Biochemist: The target is a bacterial DUF4258 domain-containing protein: MNNSEKDSILFEIITPLGFVVRTTVGYWNIISTVKHPIMQNRLEDVMQTLMSPDEIRVSKNDEKVFLFYRADGNKRWVCAVSKKLEIDGFLITAYRTSAIKEGILLWQK

The starting design is an 81-residue minibinder: EKMTLEELIDKLVEKGKKYKNSKDKKAFFKVLFELADEFLKENKNVSKKDLIKIKQILYLFAEDYDDAFDEYFERFRRRLQ

Structure prediction before any mutation:
């Protein structure tokens, strides 16, 4: 994968909070191969979690960090974590979890 | 002998891979932060887009290193501004 391919936009998703979250091919590759390998085949789940979450929480430590949760089977969720900048945001990380435990509830479908 | 942005990003990722199994994750996050900080001291004209790229990589690995993400982010910001 060459450098210009790493910087290519992989997705841009409008979230229920009204801002776009994006990531690049290279950044997703790091998430899905280094940080959270179980997410390797779950890109669509992450995109759906940003677009159609079951709930959104805001970080207690940074009011511009949002945790998007979407149910993924019994007592399991996909979490997509994003940082909002001035007008849009970027994907920080994504993982699968058995608990919704952090943040302050901001939005629920 | 200045490091390019791409070389910085590659080094941050490489070190992040090595530090995932570290017993002292706080010390290893400090290594990532200091590498990025040295780059920014030597490259005063980093664009906002490129700064976001650096922040993204630091955000990604900071959550492995057990400290409040915001503490490391704010230290990073303060040292640059």
């Amino acid at each position: 994968m060459n450098n210009s391919e790493k910087d290519s936009i992989l997705f841009e998703i409008i979230t229920p909070l009204g801002f776009v979250v994006r990531t690049t091919v290279g950044y997703w590759n790091i998430i899905s191969t280094v940080k959270h390998p179980i997410m390797q085949n779950r890109l669509e789940d992450v995109m759906q979690t940003l677009m159609s979450p079951d709930e959104i929480r805001v970080s207690k430590n940074d009011e511009k960090v949002f945790l998007f949760y979407r149910a993924d089977g019994n007592k399991r969720w996909v979490c997509a974590v994003s940082k909002k900048l001035e007008i849009d945001g970027f994907l920080i990380t994504a993982y699968r979890t058995s608990a919704i435990k952090e943040g302050i509830l901001l939005w629920q479908k | 002998e200045k490091m390019t942005l791409e070389e910085l990003i590659d080094k941050l990722v490489e070190k992040g891979k090595k530090y995932k199994n570290s017993k002292d994750k706080k010390a290893f996050f400090k290594v990532l932060f200091e590498l990025a900080d040295e780059f920014l001291k030597e490259n005063k004209n980093v664009s906002k887009k490129d700064l976001i790229k650096i922040k993204q990589i630091l955000y990604l690995f900071a959550e492995d290193y057990d400290d409040a993400f915001d503490e490391y982010f704010e230290r990073f910001r303060r040292r640059l501004q």

What does the site look like?

Structural biologist: The target's helices present Asn3, Lys6, Asp7, Tyr27, Ile30, Val34 and Lys35. Its strands offer hydrophobic Val81, Phe90 and Ile92 alongside Lys83, and its loops add Asn61, Asp62 and Lys101. All structures and binding changes here are computed, not measured.

Biochemist: The binder's Glu6 rests against target Asn3, and its Tyr59 against Phe90 and Ile92. True or false: E6N/Y59Q would outperform the starting design.

Structural biologist: False, it is predicted to underperform. No reliable pose emerges. Losing an aromatic ring from a hydrophobic patch is a plausible cause, but either substitution could be responsible.

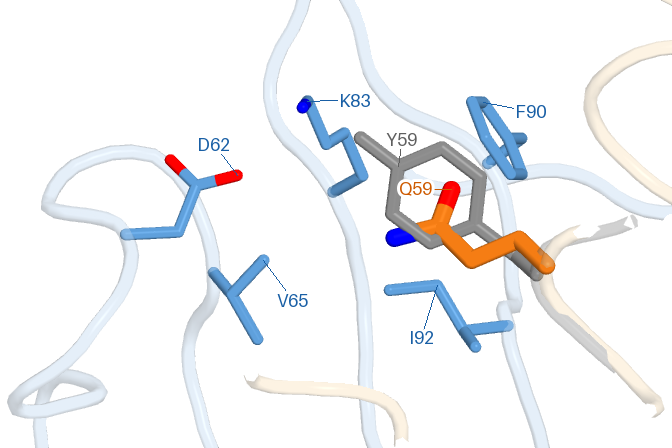
Y59Q near target Lys83, Phe90 and Ile92, with the old side chain gray, the new one orange and target residues blue. Dashes in these pictures mark polar contacts in a single prediction; the discussion ignores those that don't recur across predictions.

Biochemist: In binder helix 3, Gln56 lies against target Tyr27 and Phe90, with a backbone hydrogen bond to Tyr27, while Glu63 grazes target Lys35. Is Q56N/E63D tighter or looser than the running best?

Structural biologist: Much looser, by prediction, and its placement is uncertain. Both substitutions keep the functional group but remove a methylene, so reach may matter at one or both positions.

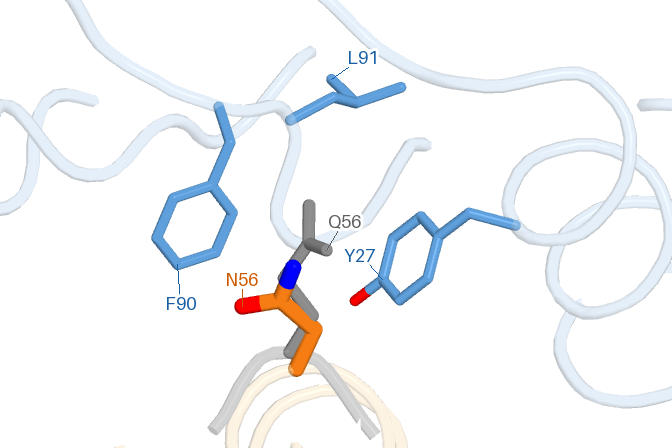
Q56N with target Tyr27, Phe90 and Leu91.

Biochemist: Binder Asp10 brushes target Lys6. Binder Leu60 contacts Ile30, Ile31 and Lys35, with a backbone hydrogen bond to that lysine. With D10V/L60A, would the binder hold on more firmly?

Structural biologist: No, less firmly, the prediction says. The new contacts are unresolved. Alanine would probably leave some of leucine's space unfilled, though Val10 may contribute too.

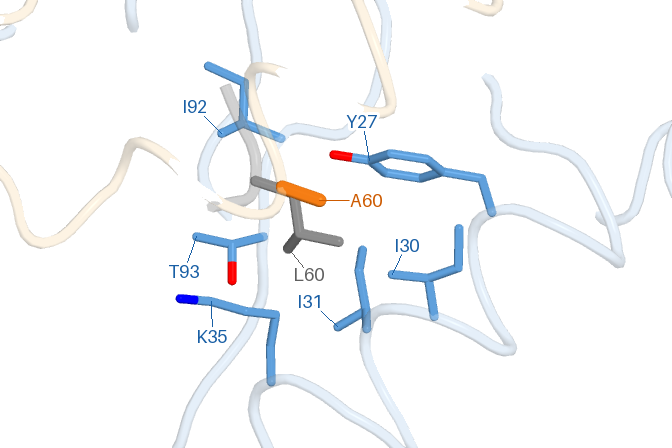
L60A among target Ile30, Ile31 and Lys35.

Biochemist: L60N/F73R replaces that same leucine and, in binder helix 4, Phe73, which has no consistent target contact. Do we lose affinity?

Structural biologist: Yes, predicted affinity falls, with no dependable pose. A polar amide may be a poor match for the target's isoleucines, but the arginine's effect cannot be separated out.

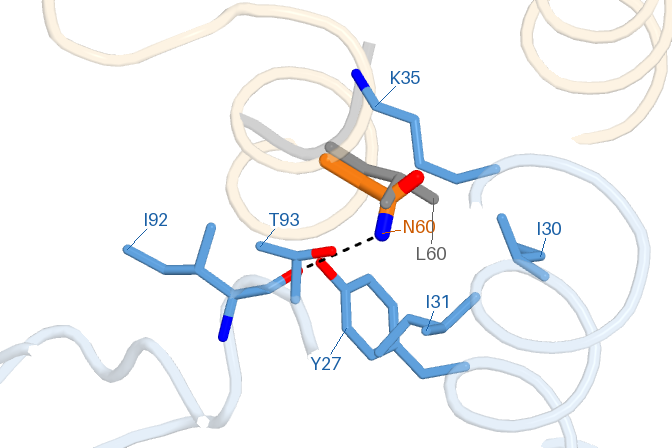
L60N among target Ile30, Ile31 and Lys35.

Biochemist: Binder Asp70 sits near another negative charge, target Asp62. Can you help me understand how changing it along with Phe73, as D70L/F73Q, affects recognition?

Structural biologist: Modelled recognition looks essentially the same. Leu70 finds no lasting partner, and Gln73 only skims target Asp62. Perhaps the repulsion costs little. The starting design remains the running best.

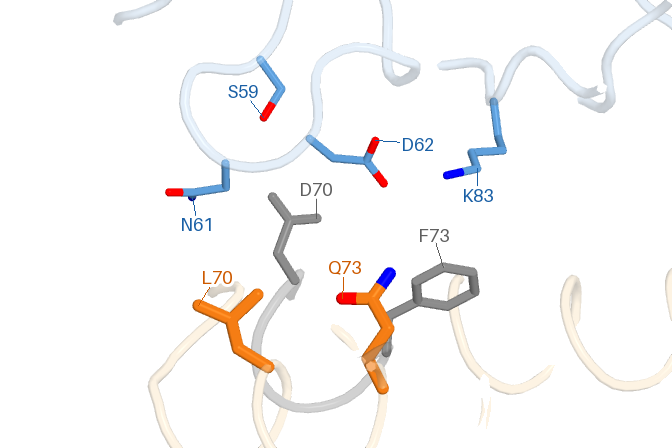
D70L/F73Q near target Asn61 and Asp62.

Biochemist: Asp37 in binder helix 2 makes no regular contact, while Ile57 in helix 3 leans on target Tyr27. True or false: D37E/I57V would outperform the running best.

Structural biologist: False, it is expected to bind less well. Both substitutions are conservative, and without a trustworthy pose the contacts offer no explanation.

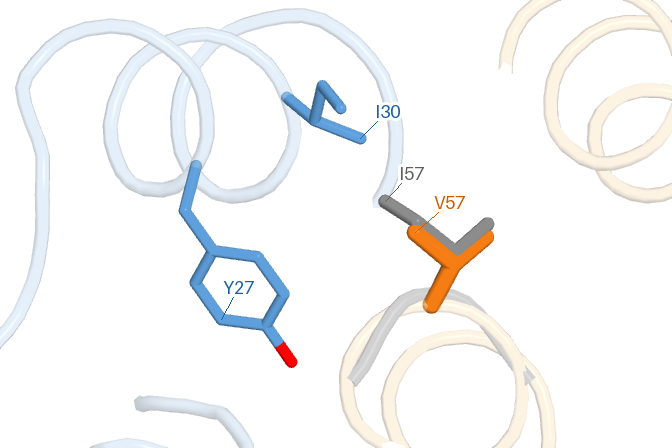
I57V beside target Tyr27 and Ile30.

Biochemist: Binder Ile52 just reaches target Leu85, and Leu60 still sits against target Ile30, Ile31 and Lys35. Is I52F/L60Y tighter or looser?

Structural biologist: Looser, as computed, with no clear binding arrangement. The larger rings might crowd the interface. Small, polar and aromatic replacements for Leu60 all accompany losses, suggesting that leucine fits particularly well, although none comes alone.

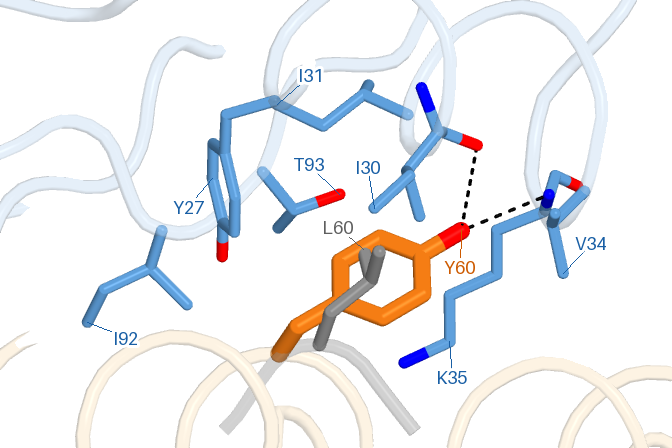
L60Y among target Ile30, Ile31, Val34 and Lys35.

Biochemist: Lys15 in binder helix 1 has no steady partner, and Lys20 in the following loop hydrogen-bonds to the backbone of target Val34. Would K15I/K20E hold on more firmly?

Structural biologist: Yes, a firmer hold is predicted, making this the running best. Glu20 forms a salt bridge with target Lys35, while Ile15 stays unengaged. Binder Glu6 gains a bridge to Lys6, and binder Val13 meets Val34. Meanwhile, binder Leu60 loses its Ile30 contact and backbone hydrogen bond, and binder Phe61 leaves Val34. Reversing the charge beside Lys35 plausibly helps, but that substitution is not isolated.

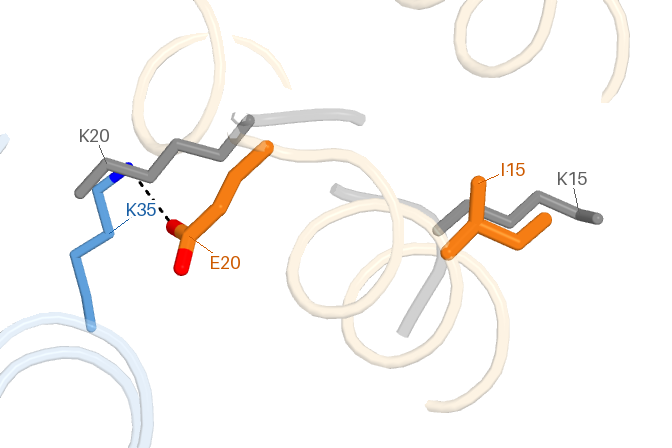
K20E and K15I with target Lys35, the old binder laid onto the new pose.

Biochemist: Binder Asp67, in a loop, brushes target Asn61, and Glu71 in helix 4 has no stable contact. If we make D67V/E71P, do we lose affinity?

Structural biologist: No, we gain predicted affinity, and both substitutions carry forward. Neither adds a contact itself. Instead, binder Glu63 now meets target Val81 and bridges to Lys101, while binder Asp64 settles against Lys35. Proline restricts the backbone, so a local rearrangement might seat helix 3 better.

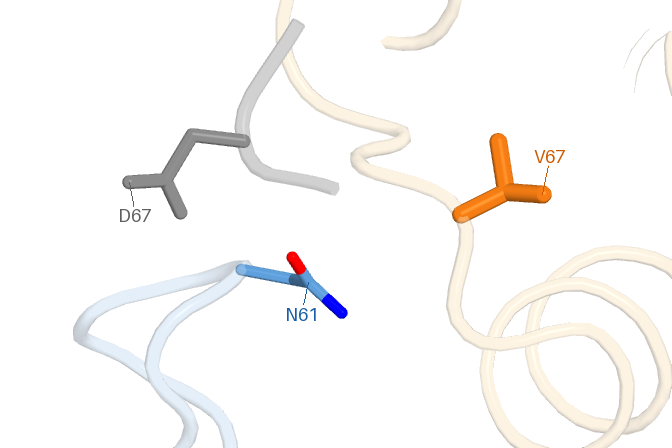
D67V beside target Asn61, the old binder laid onto the new pose.

Biochemist: Binder Tyr59 now contacts target Val65, Lys83, Phe90 and Ile92, and hydrogen-bonds to Lys83. How does Y59D/E63V, which also replaces that bridging glutamate, affect recognition?

Structural biologist: Predicted recognition suffers badly. Asp59 scarcely reaches Lys83 and Ile92. Val63 rests on Ile92, without the Lys101 bridge. Binder Asp64 loses its packing against Lys35, and binder Arg77 approaches the like-charged Lys83. I suspect the main cost is putting a short, charged side chain where a ring covers hydrophobic surface.

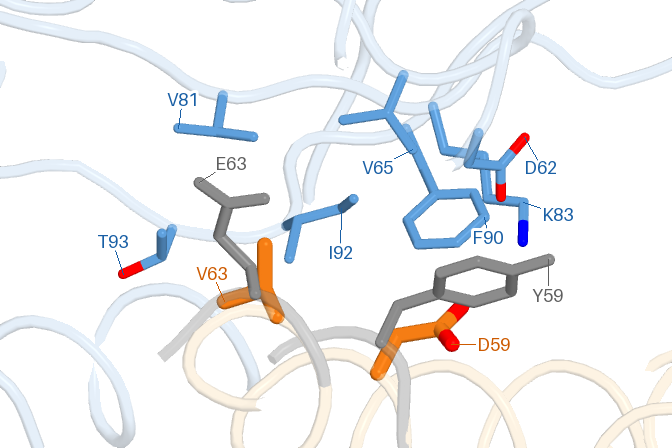
Y59D/E63V with target Val81, Lys83, Phe90 and Ile92.

Biochemist: Binder Lys53 forms a salt bridge with target Asp7, and Leu60 lies along target Lys35. True or false: K53Y/L60I would outperform the running best.

Structural biologist: False, its computed binding is far weaker, and no convincing pose appears. Tyrosine cannot keep the salt bridge, and isoleucine branches closer to the backbone than leucine. Either could disturb the seating of helix 3.

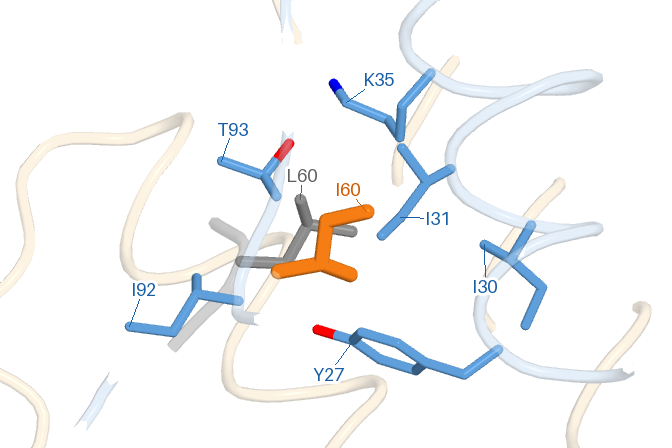
L60I among target Ile30, Ile31 and Lys35.

Biochemist: Binder Glu6 pairs with target Lys6, and the binder's loop residue Asp66 hydrogen-bonds to Asn61. Is E6R/D66R tighter or looser?

Structural biologist: Far looser in the prediction, and the pose shifts. Arg6 only grazes target Asn3. Arg66 makes a backbone hydrogen bond with Asn61, hydrogen-bonds to target Tyr95 and bridges to Glu102. Binder Ile52 and Phe61 gain packing too. However, binder Lys49 loses its bridge to Asp7, and binder Glu63 loses Val81 and Lys101. The new contacts apparently cannot repay the lost ones.

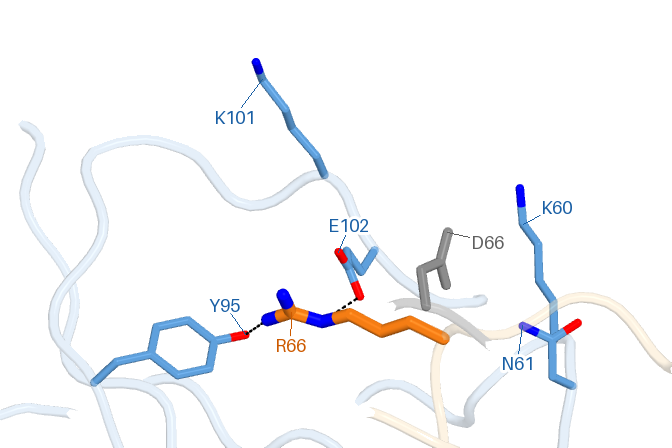
D66R with target Asn61, Tyr95 and Glu102.

Biochemist: Binder Lys17 touches target Val34 but sits near the positive Lys35, with which binder Asp64 packs and forms a salt bridge. Would K17A/D64F hold on more firmly?

Structural biologist: No, a much weaker hold is expected, and the binder cannot be placed reliably. Any relief from repulsion seems outweighed, perhaps by losing the Asp64 bridge or the packing from Lys17.

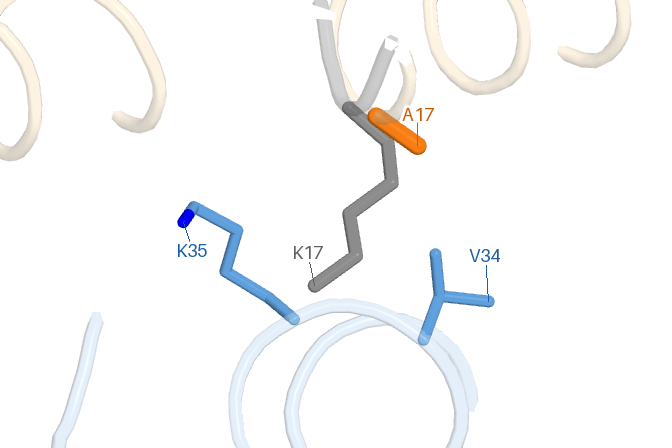
K17A near target Val34 and Lys35, the variant laid onto the earlier design's pose.

Biochemist: Binder Ile15 has no regular partner, and Ile57 still leans on target Tyr27. If we make I15L/I57V, do we lose affinity?

Structural biologist: No, modelled affinity is kept, and the running best stands. Leu15 remains unengaged, while Val57 touches Tyr27 only lightly. Valine seems tolerable here, so the loss with D37E/I57V may reflect Glu37 or the different surrounding sequence.

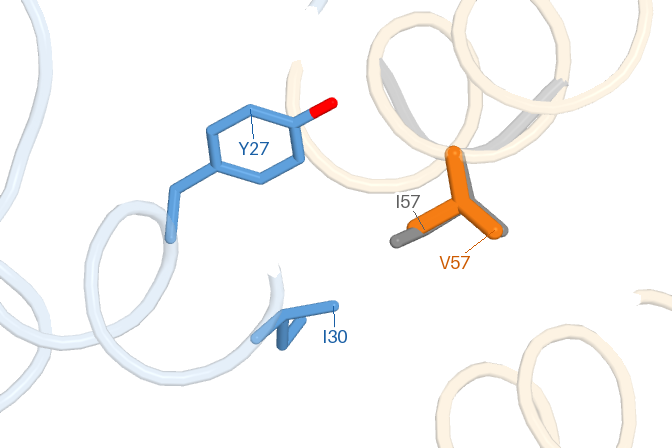
I57V with target Tyr27 and Ile30.

Biochemist: Binder Ile52 now skims target Phe90, and Glu74 in helix 4 makes no consistent contact. I wonder what I52L/E74K does to recognition.

Structural biologist: Predicted recognition improves, giving a new running best. Leu52 sits properly against Phe90, and binder Glu63 adds a contact with Ile92. Leucine's branching may suit the ring better. Lys74 finds no steady partner, though its charge could contribute.

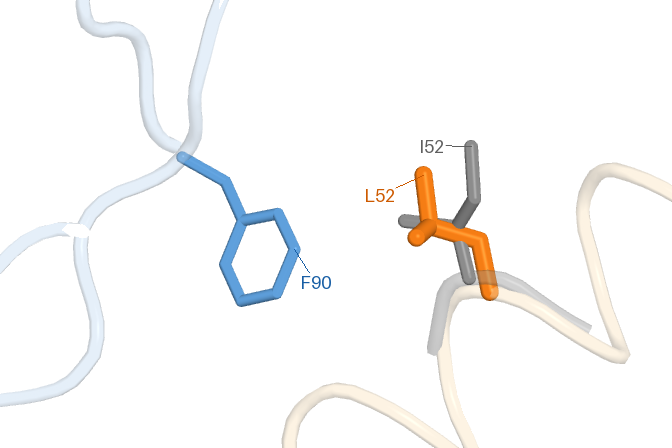
I52L beside target Phe90.

Biochemist: Binder Glu63 lies against target Val81 and Ile92 and bridges to Lys101, while Ala68, in a binder loop, brushes Asn61. True or false: E63V/A68P would outperform the running best.

Structural biologist: False, they are predicted to tie, so neither substitution is kept. Val63 preserves both hydrophobic contacts without the bridge, and Pro68 still just brushes Asn61. The bridge thus looks dispensable, which points toward Asp59 as the main problem in Y59D/E63V.

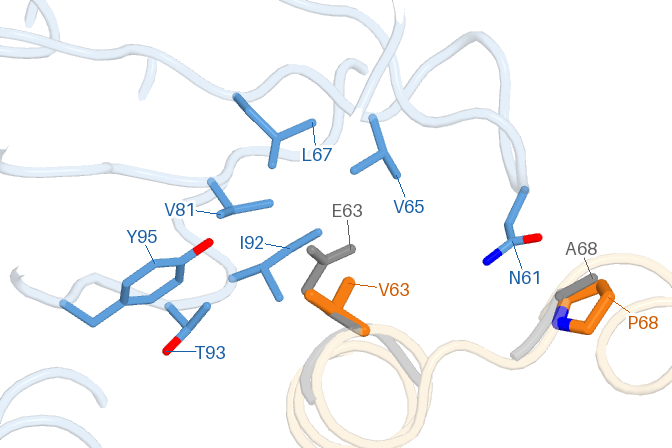
E63V/A68P with target Asn61, Val81 and Ile92.

Biochemist: Binder Tyr59 rests on target Lys83, Phe90 and Ile92, and binder Asp70 remains near Asp62. Is Y59F/D70V tighter or looser?

Structural biologist: Much looser, according to the prediction. Phe59 keeps Phe90 and Ile92 but loses Lys83, and Val70 has no lasting contact. The pose shifts, with binder Glu63 trading its partners for target Lys35, His36 and Thr93. Since D70L/F73Q is neutral, the tyrosine hydroxyl may help set the pose, though valine could also unsettle helix 4.

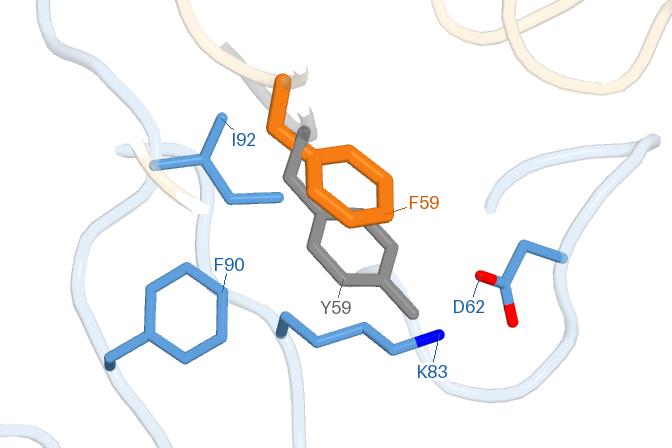
Y59F with target Asp62, Lys83, Phe90 and Ile92.

Biochemist: Which design is best overall?

Structural biologist: The one carrying K15I/K20E/I52L/D67V/E71P/E74K. Its interface is modelled with confidence, and its predicted binding is far better than the starting design's. Its sequence is: EKMTLEELIDKLVEIGKKYENSKDKKAFFKVLFELADEFLKENKNVSKKDLLKIKQILYLFAEDYDVAFDPYFKRFRRRLQ

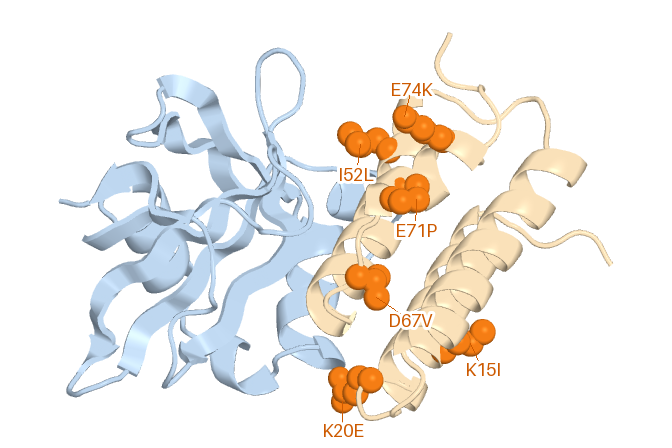
The final complex, with the target pale blue, the binder pale orange and side chains that differ from the start as orange spheres.

Biochemist: So what does this target want from a binder?

Structural biologist: The predictions favor an interface carried by binder helix 3. That means leucine at 52 against target Phe90, glutamine at 56 reaching Tyr27 and Phe90, and tyrosine at 59 across Lys83, Phe90 and Ile92. Position 57 suits a branched hydrophobic residue near target Tyr27, and 63 a side chain that covers Val81 and Ile92, charged or not. From helix 1, Val13 covers target Ile30 and Val34.

They also favor complementary charges. Target Lys35 is met by binder Glu20 and Asp64, with Leu60 and Phe61 packed against it. Binder Glu6 pairs with target Lys6, and binder Lys53 with target Asp7.

They argue against replacing Tyr59 or Leu60, even conservatively, shortening Gln56, or breaking those salt bridges, although paired substitutions leave individual blame uncertain. Extra contacts that come with a shifted pose are no guarantee of better predicted binding.